The target is the Carrier domain-containing protein from Cystobacterineae.

Target sequence: MNQPQLLAGLTRYVAEEILEGDAEDLLPTTPLLELGILNSLETARLMAFVEKQYGIRVPDDAMRVENLSSLKAIADMVYACAQARQA

Starting nanobody, numbered sequentially along the chain: EVQLVESGGGLVEAGGSLRLSCVASGLTLRPPHMAWFRQVPGQEREFVSHISTSSGSTYYADSVKGRFTISRDNAKNAMYLQMNELKPDDTAVYYCAASLNANIDFRIPEDYNFWGQGTQVTVSS

This is the structural model for those sequences.
């Protein structure tokens, strides 16, 4: 699993599970918190998906606004969590 | 910029009809889930009607069932409320609300992220 694959999987999850649609206009920088796409409930569901799909547990102290603001921010944060576990 | 603009409010005699419109702009990802709420000064916002963007399913508060009909035009991101057999108790400010999140409780105002400024409906006896 690499960062582009992680970003693609997160994008598909948000499009299908939260937006009930395709990802056509869903960009890595789309402001998920400002648009109300991601809230505390949806964040918890997303992190459960990440753990189930990729085996990566995101620690609570990483769940900050700057890390959750967009698909790119989330993908970078999750990837960093995966890399730290390997070290 | 996300905007919801209501129109169609006004003064009408009891038994009359009005048609409200709400146009959402700045939500290009997909047509939002939309709802109407109403509020009388000093009271909480009351759910009136909801329409699902994906299924087109409609829901109504018991107080308006059979009299109000919600519809939408997804190409315009627009929602309409046809209000027939209006009663003085329908007097309120009517608010349009929208959400991109499909997992909301459609009857709870706090679950909607975007709101219009409201349009006054006044039903005289």
């Amino acid at each position: 699993m690499n960062q582009p694959q992680l970003l693609a999987g997160l994008t598909r999850y948000v499009a299908e599970e939260i937006l009930e649609g395709d990802a056509e206009d869903l960009l890595p920088t789309t402001p998920l918190l400002e648009l109300g796409i991601l809230n505390s409930l949806e964040t918890a569901r997303l992190m459960a998906f990440v753990e189930k799909q990729y085996g990566i547990r995101v620690p609570d102290d990483a769940m900050r606004v700057e890390n959750l603001s967009s698909l790119k921010a989330i993908a970078d944060m999750v990837y960093a969590c995966a890399q730290a576990r390997q070290a | 910029e996300v905007q919801l603009v209501e129109s169609g409010g006004g003064l009408v005699e009891a038994g009359g009809s009005l048609r409200l419109s709400c146009v959402a702009s700045g939500l290009t990802l997909r047509p939002p889930h939309m709802a109407w709420f109403r509020q009388v000064p000093g009271q909480e916002r009351e759910f009136v009607s909801h329409i699902s963007t994906s299924s087109g399913s409609t829901y109504y508060a018991d107080s308006v069932k059979g009299r109000f009909t919600i519809s939408r035009d997804n190409a315009k991101n627009a929602m309409y409320l046809q209000m027939n057999e209006l009663k003085p108790d329908d007097t309120a400010v009517y608010y349009c609300a929208a959400s991109l999140n499909a997992n909301i409780d459609f009857r709870i105002p706090e679950d909607y992220n975007f709101w219009g400024q409201g349009t006054q409906v006044t039903v005289s006896s």

All structures and binding effects described here are inferred by computation, not observed in experiments.

The first trial introduces L100F+N103S into the binder's CDR3, and the pair is predicted to destabilize the complex. In the starting design, L100 rests against the target's L35 and I37, while N103 hydrogen-bonds to target E42 and the backbone of E17. The variant has no reliable binding geometry. Phenylalanine may fit the aliphatic patch poorly, or serine may be too short to reach the partners of asparagine, but the two effects cannot be separated. The starting design remains the current lead.

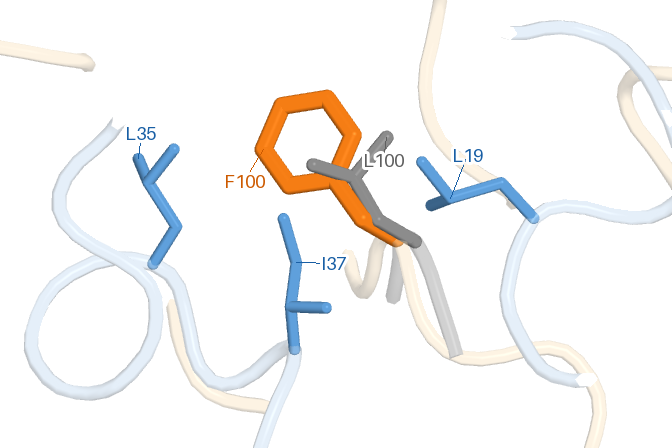
L100F is shown near target L19, L35 and I37, with the old side chain in gray, the new one in orange and target residues in blue. Only one of the repeated predictions is pictured each time, with dashes for its possible hydrogen bonds; a bond that most other predictions lack is treated as absent in the text.

N101G, also in CDR3, gives a large predicted loss. The original asparagine lies against the target's helical residues I18 and E42 and hydrogen-bonds to the latter. With glycine there, the binder cannot be placed with confidence. Removing the side chain takes away the means of making those contacts and probably loosens the loop as well.

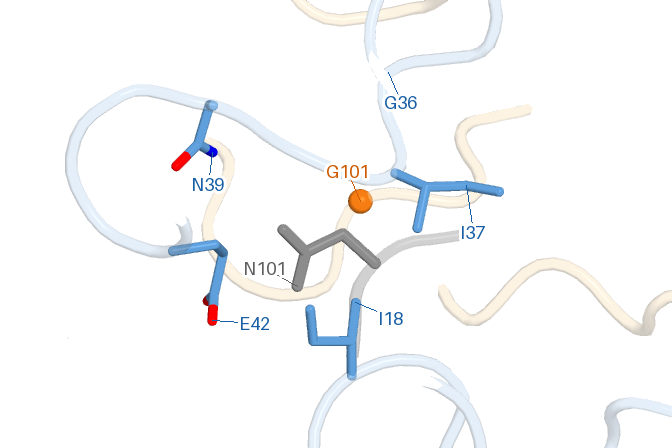
N101G is shown with target I18, G36, I37, N39 and E42.

With R30L in CDR1, the modelled interface deteriorates sharply. Binder R30 leans on target L19, which might seem a natural partner for another leucine, yet the variant finds no dependable orientation. Arginine offers a long, flexible hydrocarbon stem and a positive tip. A shorter, branched, neutral residue may be a poor substitute where L19 is surrounded by acidic neighbours.

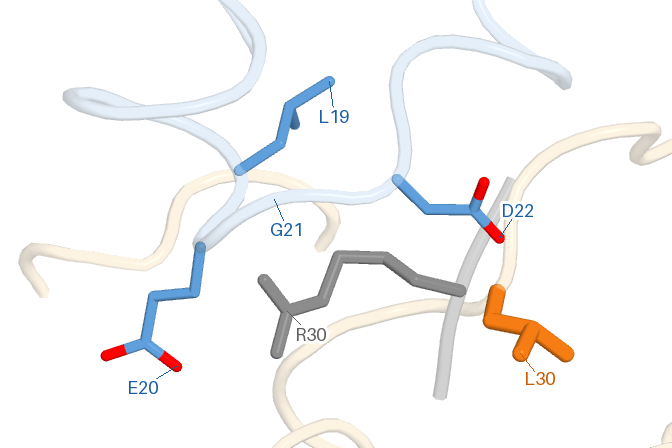
R30L is shown beside target L19, E20, G21 and D22.

The CDR2 mutation S54H leaves predicted stability about the same. Serine hydrogen-bonds to target E20, whereas histidine only grazes it; elsewhere, binder T28 settles against target D25. The new contact may offset the lost bond, which suggests that the bond is dispensable in some settings. The mutation is not carried forward.

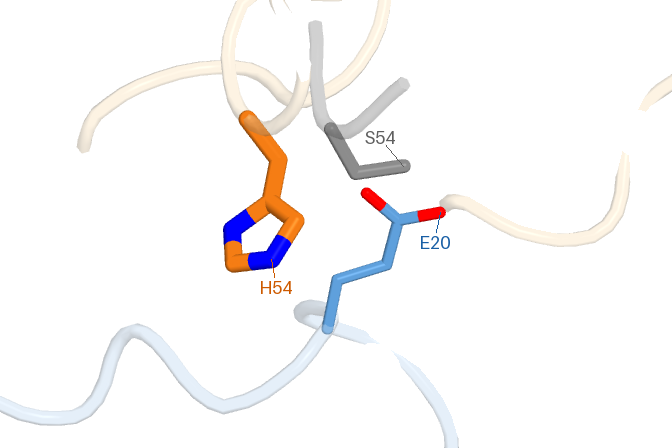
S54H is shown opposite target E20.

L29Y+L100I, spanning CDR1 and CDR3, is predicted to destabilize the complex severely. In the current lead, L29 sits against the target's loop residues D25 and L26, and L100 meets target L35 and I37. No trustworthy arrangement emerges for the variant. Tyrosine adds a bulky ring and isoleucine moves a branch next to the backbone, so either could spoil a fit that depends on the shape of leucine.

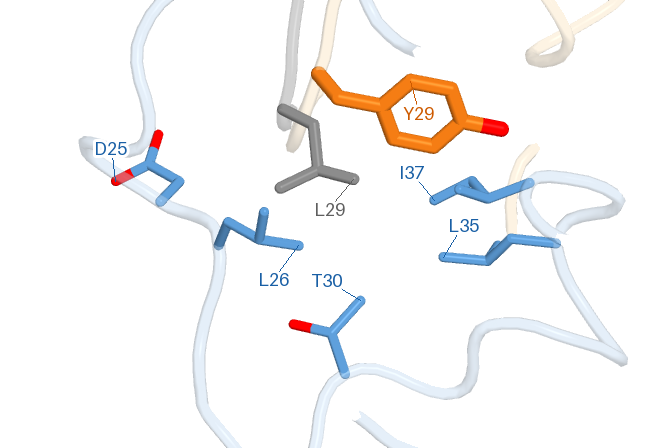
L29Y is shown with the variant laid onto the earlier design's pose, near target D25, L26, T30, L35 and I37.

A trial of L29V alone produces a large predicted loss. Valine keeps this CDR1 position hydrophobic, but it is shorter and branches earlier than the leucine that reaches target D25 and L26. The variant's placement is uncertain, so its contacts cannot be read. The likely lesson is that hydrophobicity is not enough here without the appropriate length and shape.

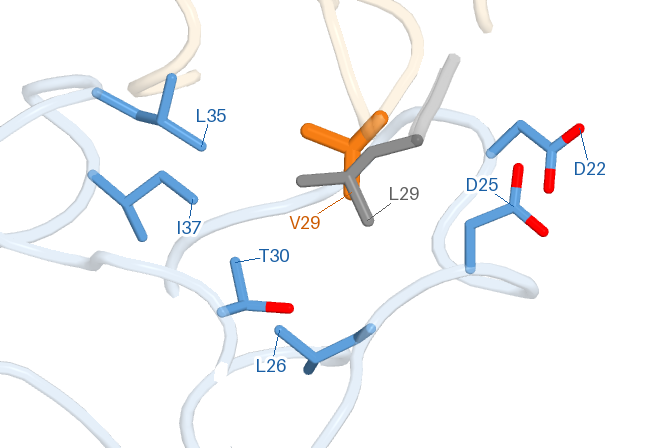
L29V is shown among target D22, D25, L26, T30, L35 and I37.

The modelled interface deteriorates with T28N+F114V. Binder T28, in CDR1, only brushes target D25, whereas F114, in CDR3, lies against target L35. The double mutant has no well-defined position on the target. Valine would plausibly cover less of L35 than the aromatic ring does, although the change at position 28 may also contribute.

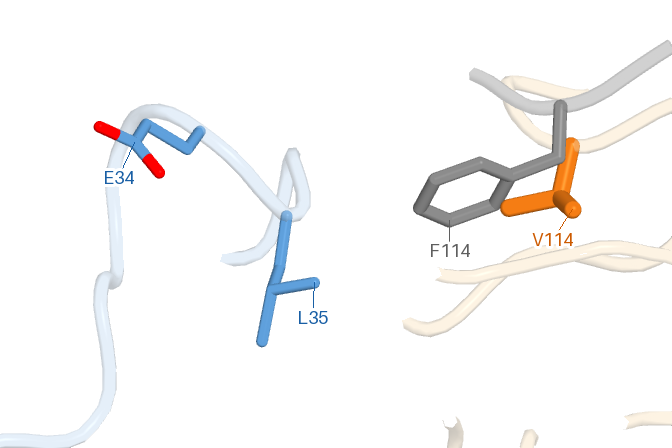
F114V is shown next to target E34 and L35.

F114N on its own is predicted to destabilize the complex greatly. A small polar amide replaces the ring that contacts target L35, and no convincing bound structure results. Both replacements tried at this position shrink the side chain, consistent with a need for a broad nonpolar surface. Asparagine may carry the added cost of shedding water beside a leucine side chain that cannot hydrogen-bond to it.

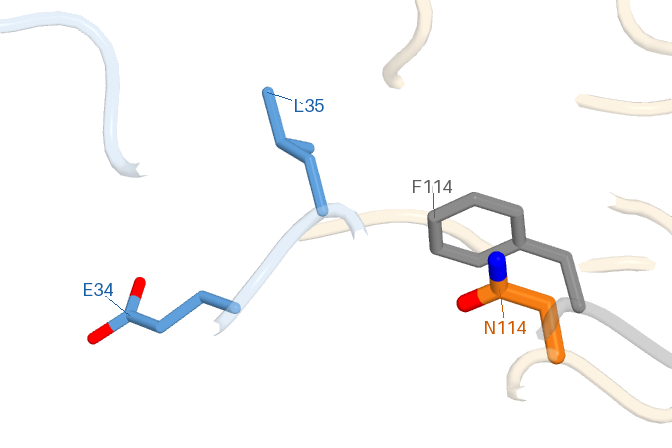
F114N is shown next to target E34 and L35.

S52R, in CDR2, is predicted to stabilize the complex. The serine makes no persistent contact with the target, but arginine forms a salt bridge with target E20. Its length and positive charge appear to let a previously idle position reach an acidic loop residue that binder S54 already engages. The S52R design becomes the current lead.

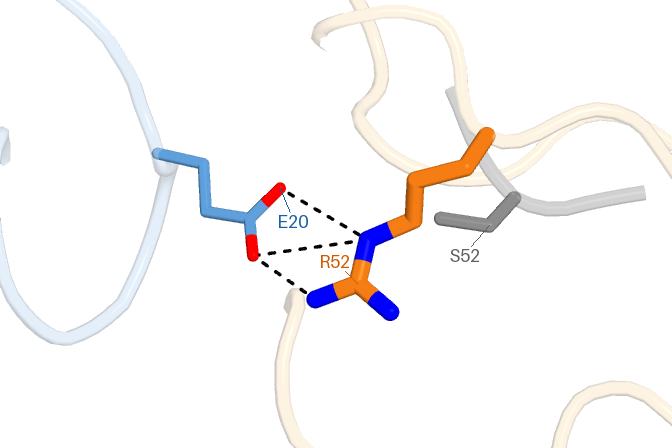
S52R is shown opposite target E20.

Adding S54T+L100R to this lead brings a large predicted loss. Beforehand, S54 in CDR2 hydrogen-bonds to target E20 and L100 in CDR3 nestles against target L35 and I37; afterwards, the binding mode is unresolved. Threonine retains a hydroxyl, while arginine brings a charge to a nonpolar patch. Chemistry therefore makes L100R the likelier cause, but neither mutation is tested alone.

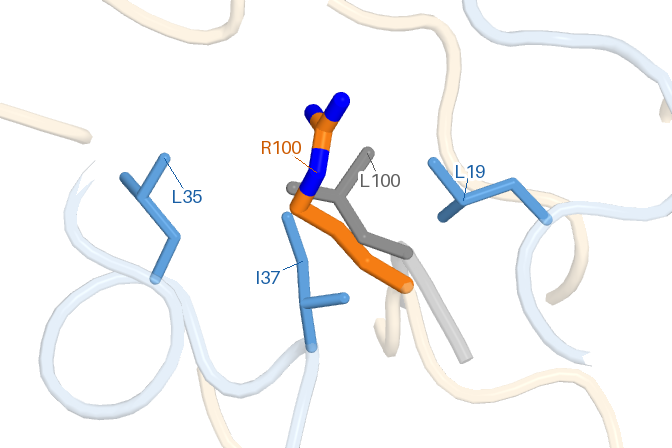
L100R is shown with target L19, L35 and I37.

With L29Q, the modelled interface deteriorates markedly. Glutamine is long enough in principle to reach target D25 and L26, as the CDR1 leucine does, yet the variant takes up no reliable position. Taken with L29V, this suggests that neither reach nor nonpolar character suffices alone, and that leucine suits the site by providing both.

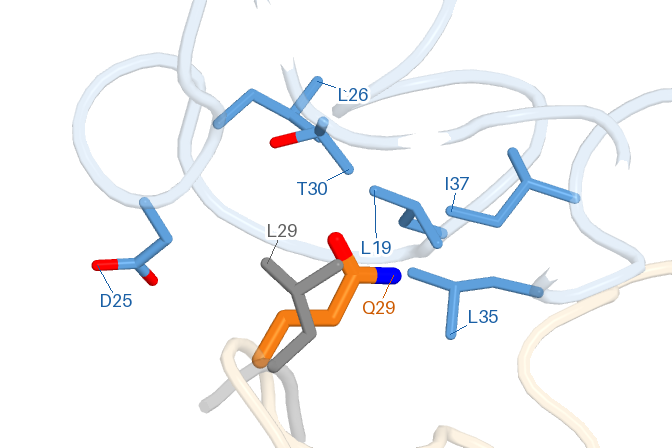
L29Q is shown with the variant laid onto the earlier design's pose, near target L19, D25, L26, T30, L35 and I37.

The CDR3 mutation N103L is predicted to destabilize the complex strongly. In the current lead, the asparagine links the backbone of target E17 with target E42 through hydrogen bonds. Leucine is similar in size, but its side chain can form no such bonds, and the variant cannot be confidently positioned. The polar amide seems to be what this helical part of the target requires.

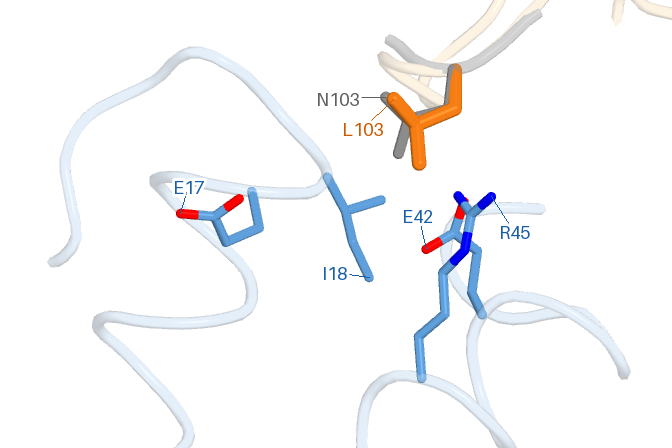
N103L is shown with the variant laid onto the earlier design's pose, near target E17, I18, E42 and R45.

A large predicted loss also follows N101T, in the same loop. Binder N101 fits against target I18 and E42 in the current lead, while the threonine variant has no clear bound arrangement. Since glycine also fares badly here, the site appears sensitive to the particular shape of asparagine or to the loop conformation it supports. A small polar residue branched near the backbone does not stand in for it.

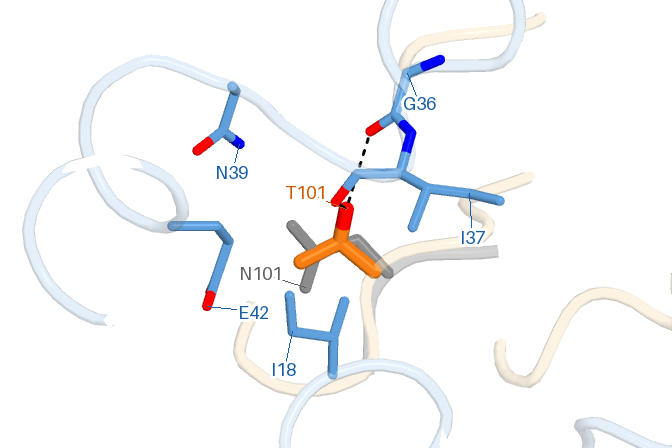
N101T is shown with target I18, G36, I37, N39 and E42.

L29N makes the modelled interface deteriorate steeply. Asparagine has roughly the outline of the leucine that contacts target D25 and L26, but it is polar, and the variant's orientation is left in doubt. Shape alone thus seems insufficient at this CDR1 position. Every replacement tried here, including tyrosine as part of a pair, is consistent with a preference for a nonpolar side chain of leucine's dimensions.

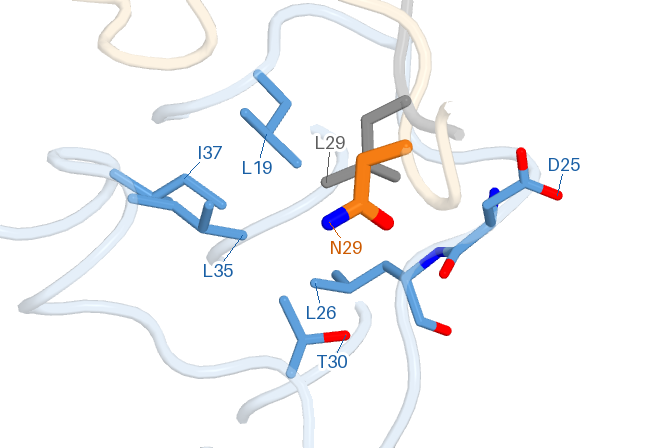
L29N is shown among target L19, D25, L26, T30, L35 and I37.

S54P, in CDR2, gives a predicted loss. The serine's hydrogen bond to target E20 disappears, and proline makes no lasting contact in its place. Binder R30 also loses the hydrogen bond that it makes to the E20 backbone in the current lead. Because histidine is tolerated here in the starting design, the missing hydroxyl may be only part of the explanation. Proline's constrained backbone could disturb how the neighbouring loops meet E20.

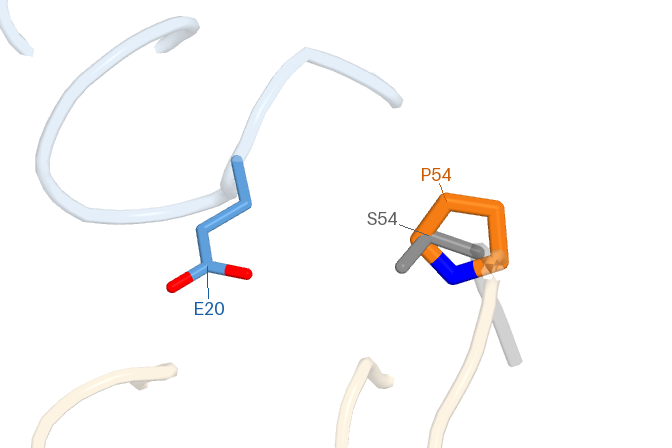
S54P is shown opposite target E20.

A102G, in CDR3, gives a predicted gain. Alanine forms a main-chain hydrogen bond with the backbone of target I18 and touches target E20. Glycine keeps the bond but gives up the E20 contact, and binder N101 no longer rests on I18. The contacts do not explain the gain, though extra backbone freedom may relieve strain in the loop. The current lead now carries S52R+A102G.

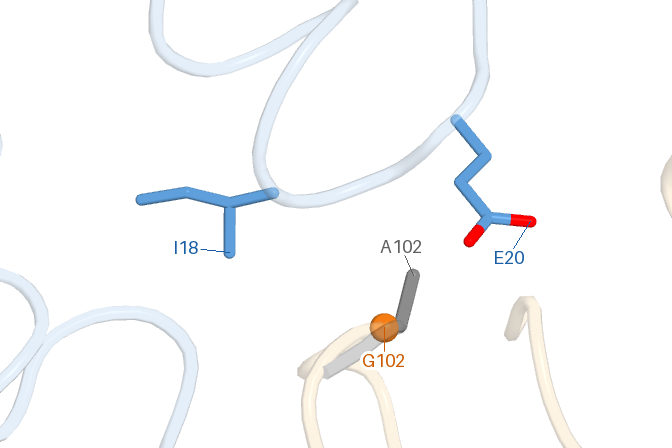
A102G is shown beside target I18 and E20.

With P109A+N113M, both in CDR3, the modelled interface improves. Position 109 has no sustained contact with the target as either proline or alanine. At position 113, a hydrogen bond to the backbone of target L35 gives way to methionine lying across target L35 and G36, and binder N101 regains its contact with target I18. A flexible nonpolar side chain plausibly extends the hydrophobic cover provided by binder L100 and F114. However, removing the proline could also reshape the loop, so the gain belongs to the pair, and both mutations are kept.

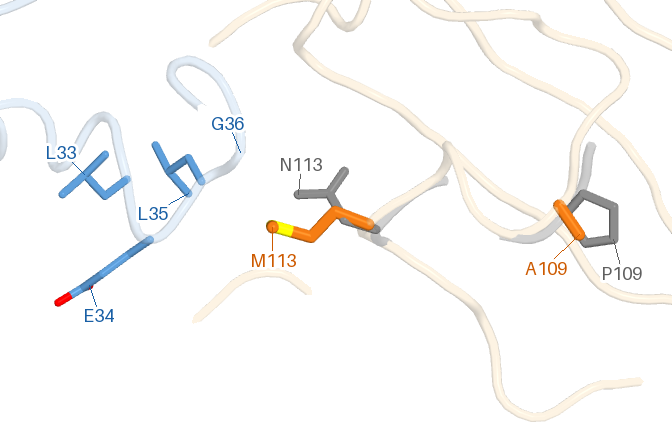
N113M and P109A are shown with target L33, E34, L35 and G36.

The best design overall is S52R+A102G+P109A+N113M, which has a confidently modelled interface and shows a large predicted gain over the starting nanobody.

Final sequence: EVQLVESGGGLVEAGGSLRLSCVASGLTLRPPHMAWFRQVPGQEREFVSHIRTSSGSTYYADSVKGRFTISRDNAKNAMYLQMNELKPDDTAVYYCAASLNGNIDFRIAEDYMFWGQGTQVTVSS

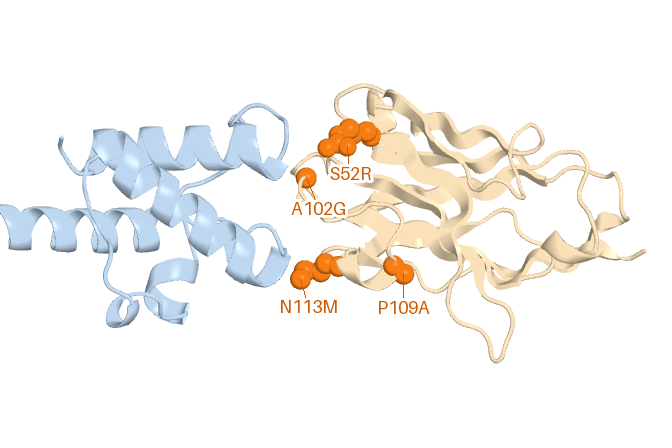
The whole final complex is shown with the target in pale blue, the binder in pale orange and the side chains that differ from the start as orange spheres.

Against this target, the predictions favor closely fitted nonpolar side chains over the leucine-rich surface. Binder L29 meets target L19, D25 and L26, binder L100 meets L19, L35 and I37, and binder F114 covers L35. Methionine at 113, introduced together with alanine at 109, adds contact with target L35 and G36, while the unvaried binder P32 lies against target L19 and E20.

Around the target's acidic residues, they favor hydrogen-bond donors and a well-placed positive charge. Target E20 receives a salt bridge from R52, a hydrogen bond from S54 and, on its backbone, a hydrogen bond from R30. In CDR3, asparagine is preferred at 101, against target I18 and E42, and at 103, where it bonds to E42 and the E17 backbone. Between them, glycine is favored over alanine and preserves the main-chain bond to I18.

The predictions argue against shortening L29 or making it polar, replacing R30 or N103 with leucine, putting glycine or threonine at 101, exchanging F114 for a small polar residue, and placing proline at 54. Leucine is also the safest choice at 100, although its replacements are tested only alongside other mutations. The favored binder keeps these fitted side chains and adds to them from nearby positions, bringing positive charge to target E20 and, probably, more nonpolar surface to target L35.